# Tuning an antibody Fv against ribosomal protein bL28

The target was bL28, a protein of the large ribosomal subunit of Ehrlichia chaffeensis. Its site combined helical surfaces with neighbouring loops, offering charged side chains, hydrophobic patches and exposed backbone. No experiments were involved: every structure and binding effect described here was computed.

Target sequence: MSRVCDITGQGKSFGNKVSHSNRKTKRAYLVNLHNVTLVSDILNRKFKFKVSSRTLRTVNYKGGLDLYLLNTSSRKLTDKAQKIKKLVKNAVAKGVKVSL

Starting Fv: VH: EVQLVQSGAEVKKPGSSVKVSCKASGGSFRNSALSWVRQAPGQGLEWMGGIIVVDDKTNYAQKFQGRVTITADESTSTAYMELSSLRSEDTAVYYCARFDLQYGYTDSWGQGTLVTVSS VL: NFMLTQPHSVSESPGKTVTISCTRSSGSIYYNTVYWYQQRPGSAPTTVIYRNRYRPSGVPDRFSGSIDSSSNSASLTISGLKTEDEADYYCQSQDYKLDIWVFGGGTKLTVL

The two are predicted to dock like this:
């Protein structure tokens, strides 16, 4: 149902700014979202997300979900992504071995 | 399947510049990062820089900062690498490589372009 | 900047297993990812491992990758060695913040 990225929250409406600055404002309340499954290698878990193309490109370019979360400020993340980031940080702090 | 076709071999004098092209076919050029990697005779791979096409964002290895310029032209699906102030140590095969932003790995390499810098 | 150190060469007999190491000089391997490339003589490289351990389609499952944070290193393991595996192998990693990439020095694998 959400029209926003599950990881960054991008795609929110600009409702309170539209009337004042609408000549130059970006209309971004509807972004293309993709259902994807992203793997946390550190947690050995899969997570389903509905994410924007920009977020997916960034995650893939930066080396995957774990690295993206560890290197992204929590205030730029949704509650869902923040919960996963916390789990990843705790696993790294415990020295969880990443092995296959 | 993505194919990368590079421009032909070049012979250059010290102090000059070279511009190598890399034309992509298949796949999404916009949804890719194009890297330039060189290999001197008998030597290993050396990353020079790259461009994220959709963002027009470049990054360069410190060694090449100020001498290398990487660009992309979406209308022709072609990336370019220009290396200036050439020296004999720049004699190498120059590869372009495509990082697929959908799948997150390098899925295609050009055939390589030999650049020979001779006095 | 950081360096990735690989052994210059390794050799092993057909059917055996070889491991090629790749040690990162600075910055944690947990916070950066590793890719592995195969280059046969006269050819462009191809990807055999991405994101530390994943194989692109068409790469045999006898190729595997791992990382070890205690030694700050990655390993490419090739089991059931075949003569066609004789090639140069390069690891690659990034500085996540600067979006710059570095190759290891390369390892020549000889299959005797």
């Amino acid at each position: 149902m959400s029209r926003v990225c599950d990881i960054t929250g991008q795609g929110k409406s600009f409702g309170n700014k539209v009337s004042h600055s609408n000549r130059k404002t970006k209309r971004a309340y509807l972004v293309n979202l993709h259902n994807v499954t992203l793997v946390s290698d550190i947690l050995n878990r899969k997570f389903k997300f509905k994410v924007s193309s920009r977020t997916l490109r960034t995650v893939n370019y930066k080396g995957g979900l774990d690295l993206y979360l560890l290197n992204t400020s929590s205030r730029k993340l949704t509650d869902k992504a923040q919960k996963i980031k916390k789990l990843v940080k705790n696993a790294v702090a415990k020295g969880v071995k990443v092995s296959l | 399947e993505v194919q990368l076709v590079q421009s032909g071999a070049e012979v250059k004098k010290p102090g000059s510049s070279v511009k190598v092209s890399c034309k992509a076919s298949g796949g999404s050029f916009r949804n890719s990062a194009l890297s330039w990697v060189r290999q001197a005779p008998g030597q290993g791979l050396e990353w020079m820089g790259g461009i994220i096409v959709v963002d027009d964002k470049t990054n360069y290895a410190q060694k090449f900062q100020g001498r290398v310029t990487i660009t992309a032209d979406e209308s022709t699906s072609t990336a370019y690498m220009e290396l200036s102030s050439l020296r004999s140590e720049d004699t190498a095969v120059y590869y372009c490589a495509r990082f697929d932003l959908q799948y997150g790995y390098t899925d295609s390499w050009g055939q390589g372009t030999l650049v020979t810098v001779s006095s | 900047n950081f360096m990735l150190t690989q052994p210059h060469s390794v050799s092993e007999s057909p059917g055996k297993t070889v491991t090629i190491s790749c040690t990162r000089s600075s910055g944690s391997i947990y916070y950066n990812t590793v890719y592995w490339y195969q280059q046969r003589p006269g050819s462009a490289p191809t990807t055999v491992i991405y994101r530390n351990r994943y194989r692109p389609s068409g790469v045999p499952d006898r190729f595997s990758g791992s990382i070890d944070s205690s030694s700050n290193s990655a390993s490419l393991t090739i089991s059931g060695l075949k003569t066609e595996d004789e090639a140069d192998y390069y690891c690659q990693s990034q500085d996540y913040k600067l979006d710059i990439w570095v190759f290891g020095g390369g390892t020549k694998l000889t299959v005797l």

Numbering runs sequentially along each chain, and antibody residues are labelled VH or VL. At the start, VH covered the target helix bearing R57, N60 and Y61. VL extended from target K62 and G63 to the hydrophobic L67, L70 and V92, while VL R51 and R53 paired with target D41. Each variant was compared with the reference, the best design up to that point.

## 1. VL T33A

VL T33A left predicted affinity essentially unchanged, and the starting design remained the reference. This CDR-L1 threonine had rested against target G63 and L67, which the shorter alanine only grazed. That packing apparently contributed little.

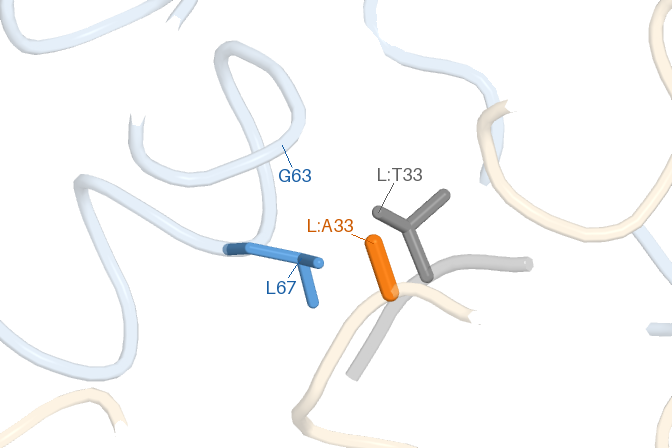
VL T33A beside target G63 and L67, with the old side chain in gray, the new one in orange and target residues in blue. In every panel, a dashed line is a polar contact in that particular model; the discussion ignores those that don't recur across predictions.

## 2. VH A33Y + Q102F

With VH A33Y + Q102F, the modelled interface improved, and this variant became the reference. The CDR-H3 glutamine had offered only a backbone hydrogen bond to target N60. Phenylalanine kept that bond and laid its ring against target H34, S53, L56 and R57.

In CDR-H1, tyrosine contacted target Y61 as alanine had, but with a much larger side chain, and VH N59 gained a hydrogen bond to the same residue. Both rings plausibly buried more surface, although their contributions could not be separated.

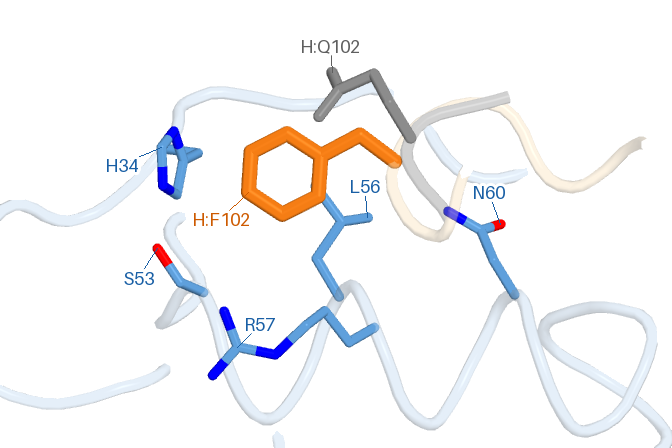
VH Q102F with target H34, S53, L56, R57 and N60.

## 3. VL D99Y

VL D99Y was predicted to diminish binding and was discarded. The CDR-L3 aspartate had hydrogen-bonded to target Y61, whereas tyrosine lay against Y61 and K62 without that bond. VH F99 also lost contact with target N60. A small acidic group may suit this spot, beside a hydroxyl and a lysine, better than a bulky ring.

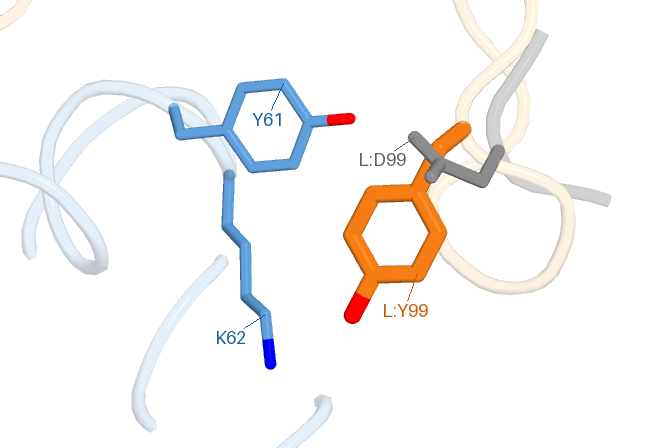
VL D99Y with target Y61 and K62.

## 4. VH Y33F + I52K + VL Y31W

Predicted affinity fell sharply with VH Y33F + I52K + VL Y31W, so the reference stood. Both new VH residues still touched target Y61, and the VL tryptophan kept target L70 and V92 but lost L67. The salt bridge from VH D55 to target R54 disappeared, and VH R30 approached the like-charged target R57. Adding lysine near this basic helix may have been costly, as may removing the tyrosine hydroxyl, but neither effect was isolated.

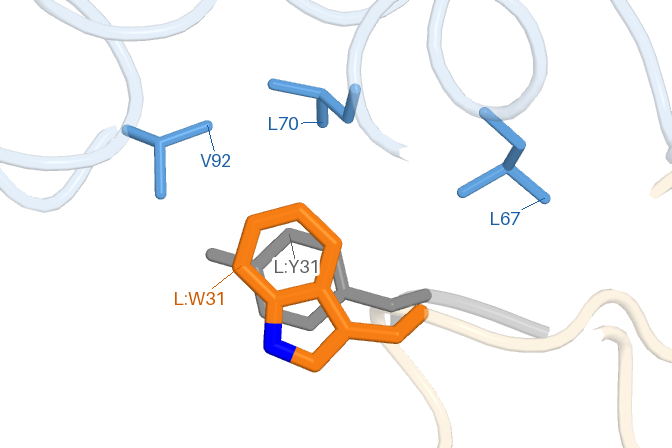
VL Y31W with target L67, L70 and V92.

## 5. VH Y33I + VL Y96T

VH Y33I + VL Y96T underperformed in silico and was dropped. Isoleucine still met target Y61, while the CDR-L3 mutation exchanged packing against target N71 for a backbone hydrogen bond to K62. Elsewhere, VH D55, N59 and F99 lost their respective contacts with target R54, Y61 and N60, suggesting a looser fit along the helix.

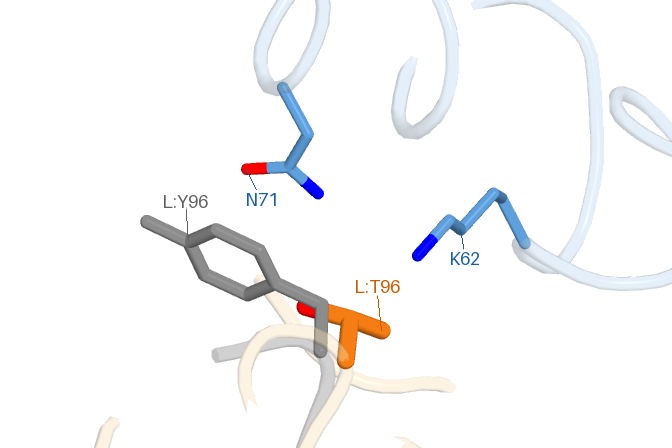
VL Y96T with target K62 and N71.

## 6. VH N31D + L34I + VL T33A

Predicted affinity rose slightly with VH N31D + L34I + VL T33A, and all three mutations were carried forward. In CDR-H1, aspartate replaced a hydrogen bond to target R57 with a salt bridge and packing. VH residue 34 made no stable target contact in either form, and the VL alanine again only brushed target G63 and L67. Charge pairing was a plausible source of the gain, though it was not tested alone.

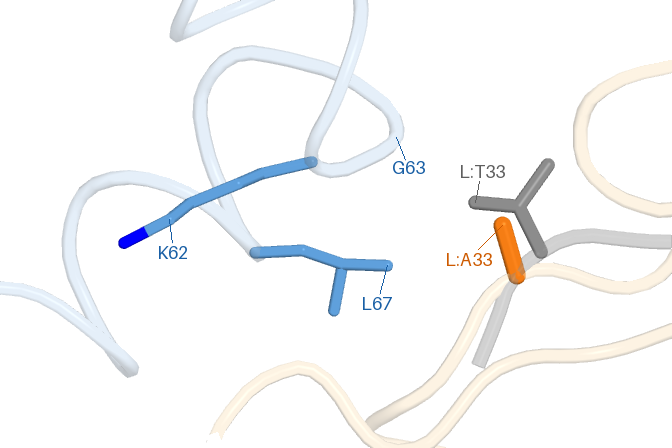
VL T33A with target K62, G63 and L67.

## 7. VH Y33G + D55N

The modelled interface deteriorated markedly with VH Y33G + D55N, and neither mutation was kept. Glycine, having no side chain, gave up the packing against target Y61, and neutral asparagine in CDR-H2 gave up the salt bridge to target R54. VH N59 and VL D99 also lost their hydrogen bonds to Y61. The penalty could have come from either mutation or both.

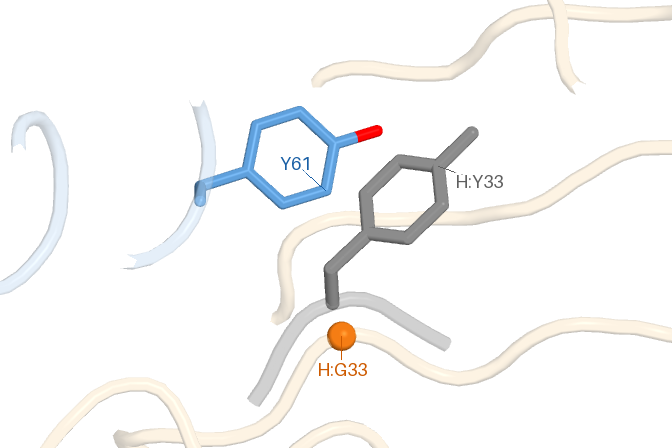
VH Y33G with target Y61.

## 8. VH D31N + VL Y30V + Y31L

VH D31N + VL Y30V + Y31L performed about as well as the reference in silico and did not replace it. The salt bridge to target R57 reverted to a hydrogen bond. In CDR-L1, valine kept target V92 and traded I42 for V96, while leucine kept L70, lost V92 and added a backbone hydrogen bond to N71. Either the salt bridge was worth little or the VL changes offset its loss.

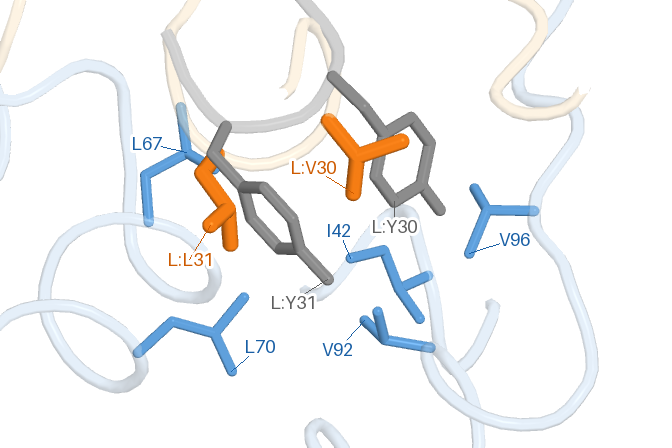
VL Y30V + Y31L with target I42, L67, L70, V92 and V96.

## 9. VH Y103I

VH Y103I was predicted to boost binding slightly, giving a new reference. Both side chains at this CDR-H3 position only skimmed target N60, and the contact gained lay elsewhere, between VL R51 and target G64. The local contacts did not explain the improvement.

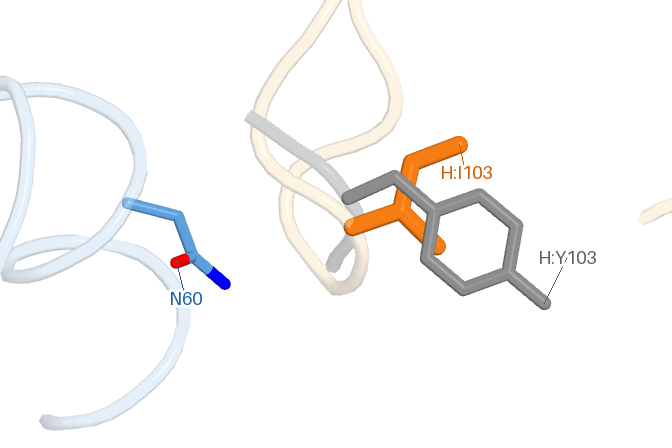
VH Y103I with target N60.

## 10. VH F102Y + VL Y30V + Y96Q

Predicted affinity held steady with VH F102Y + VL Y30V + Y96Q, and the reference was retained. The VH tyrosine kept target L56, R57 and N60, and hydrogen-bonded to R57, but lost H34 and S53. Valine contacted target V92 and V96 instead of I42 and K97, while glutamine preserved a bond to the K62 backbone and exchanged G63 for N71. Gains and losses may have balanced.

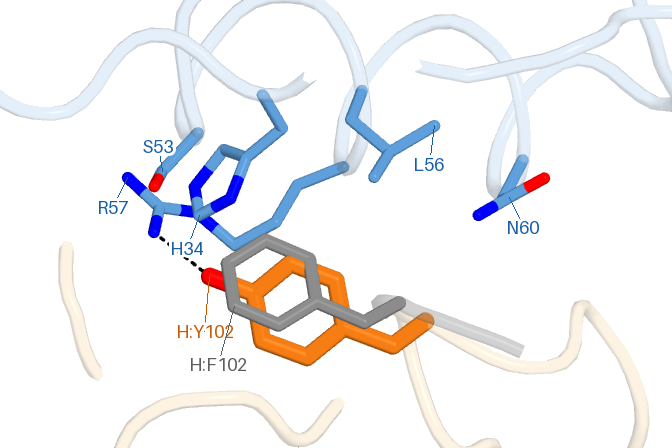
VH F102Y with target H34, S53, L56, R57 and N60.

## 11. VH F102L + VL Q94T + W101L

VH F102L + VL Q94T + W101L made no appreciable difference to predicted binding and was not adopted. Leucine retained only target L56 and the backbone bond to N60. Neither new CDR-L3 residue engaged the target, although the tryptophan had both packed against and hydrogen-bonded to Y61. New bonds from VL Y30 and I67 to the target backbone at V98 and L100 may have compensated.

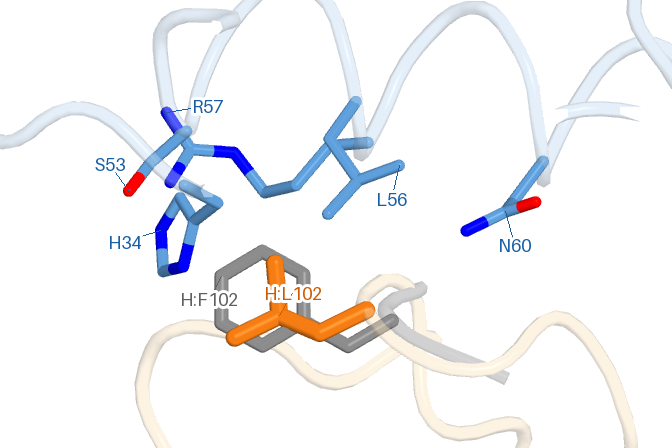
VH F102L with target H34, S53, L56, R57 and N60.

## 12. VH Y33I + F99Y

VH Y33I + F99Y underperformed by a wide margin in silico and was rejected. Both residues still touched target Y61, but the CDR-H3 tyrosine replaced packing against N60 with a hydrogen bond to its backbone. The bond from VH N59 to target Y61 and the salt bridge from VL R51 to target D41 were lost. Both variants containing VH Y33I had thus fared poorly, suggesting that a branched aliphatic side chain was a poor substitute for the ring, though each carried another mutation.

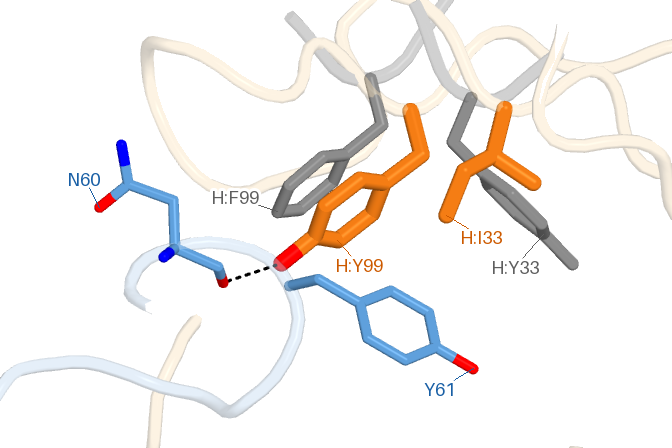
VH Y33I + F99Y with target N60 and Y61.

## 13. VL Y30L + A33P + Y54R

With VL Y30L + A33P + Y54R, the modelled interface neither improved nor deteriorated, so the reference stayed. Leucine made only glancing contacts where tyrosine had engaged target I42, V96 and K97, while proline settled against G63 and L67. The new CDR-L2 arginine formed a salt bridge to target D41 as VL R53 lost its own, so the extra charge seemingly just changed the aspartate's partner.

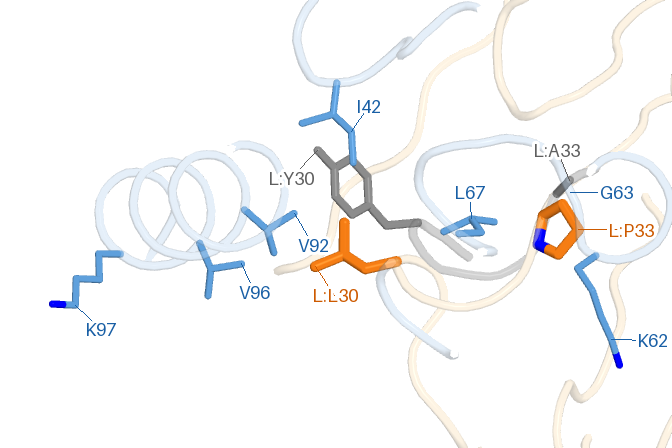
VL Y30L + A33P with target I42, K62, G63, L67, V92, V96 and K97.

## 14. VH V54I + VL Y30V

VH V54I + VL Y30V roughly matched the reference in silico and was set aside. In CDR-H2, isoleucine leaned on target R57 just as valine had, its extra carbon finding no new partner. The VL valine touched target V92 in place of the tyrosine's contacts with I42, V96 and K97.

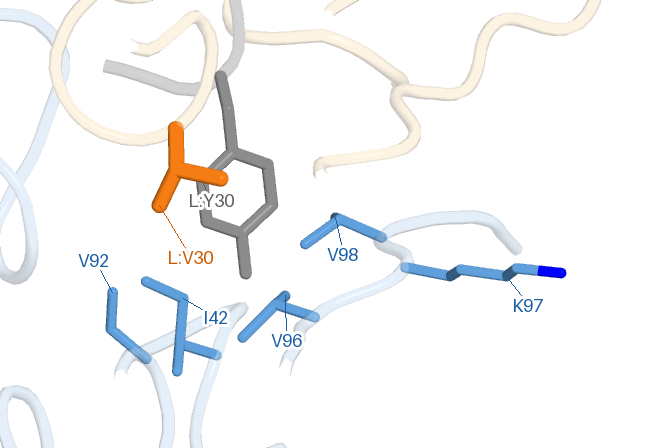
VL Y30V with target I42, V92, V96, K97 and V98.

## 15. VL Y30V

Alone, VL Y30V left predicted affinity about level, and the reference was unchanged. Packing against target I42 and K97 and a hydrogen bond to the V96 backbone gave way to contact with V98. The valine's partners differed among variants, suggesting that this region accommodated several comparable arrangements.

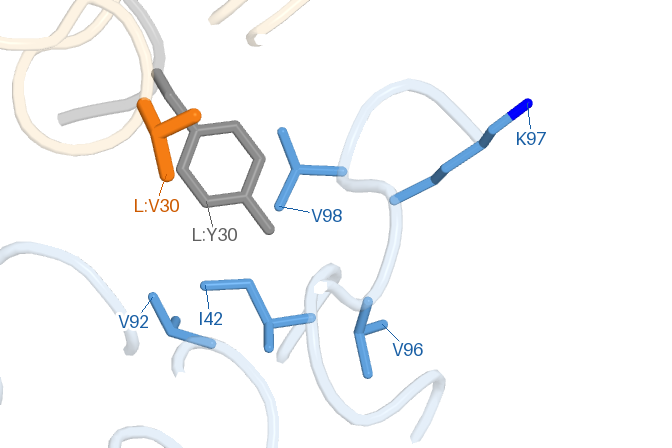
VL Y30V beside target I42, V92, V96, K97 and V98.

## 16. VH Y33H

VH Y33H had little effect on predicted binding and was not carried forward. Histidine lay against target Y61 as tyrosine had. Both are flat rings with polar groups, which may explain why histidine was tolerated while the variants containing phenylalanine, isoleucine or glycine here fell behind, although those all included other mutations.

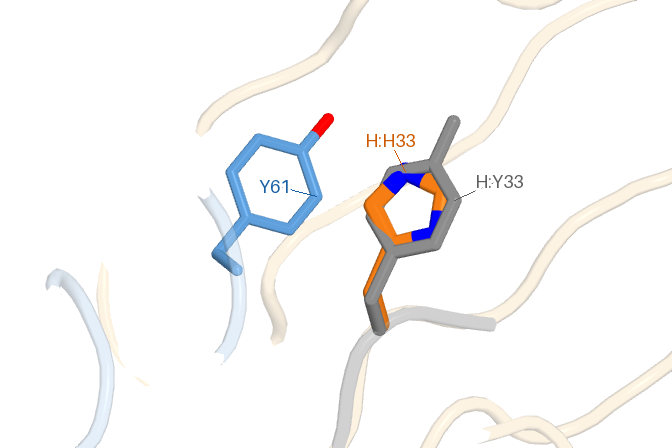
VH Y33H with target Y61.

## What the predictions favored

The best design was variant 9, which carried VH N31D + A33Y + L34I + Q102F + Y103I and VL T33A. It far outperformed the starting Fv in silico, and its interface was modelled with confidence.

Final Fv: VH: EVQLVQSGAEVKKPGSSVKVSCKASGGSFRDSYISWVRQAPGQGLEWMGGIIVVDDKTNYAQKFQGRVTITADESTSTAYMELSSLRSEDTAVYYCARFDLFIGYTDSWGQGTLVTVSS VL: NFMLTQPHSVSESPGKTVTISCTRSSGSIYYNAVYWYQQRPGSAPTTVIYRNRYRPSGVPDRFSGSIDSSSNSASLTISGLKTEDEADYYCQSQDYKLDIWVFGGGTKLTVL

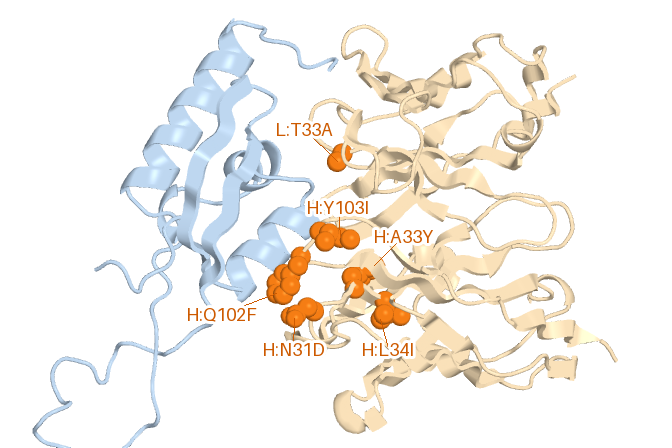
The whole final complex, with the target in pale blue, the Fv in pale orange and side chains that differ from the start as orange spheres.

The predictions favored a close fit around the target helix from S53 to K62. Target Y61 was best served by a polar ring at VH 33 and hydrogen-bond partners at VH N59 and VL D99, with VH F99 covering both N60 and Y61. A large hydrophobic residue at VH 102 reached target L56: the best design used phenylalanine, and tyrosine or leucine was tolerated alongside other mutations. Aspartates at VH 55 and 31 complemented target R54 and R57, though any benefit from the latter appeared small.

Outside CDR-L3, VL met target D41 with arginines and accepted varied side chains at VL 30 and 33. The clearest thing to avoid was tyrosine in place of VL D99. Combined mutations also argued against removing the polar ring at VH 33, placing lysine at VH 52, neutralizing VH D55 or adding a hydroxyl to VH F99.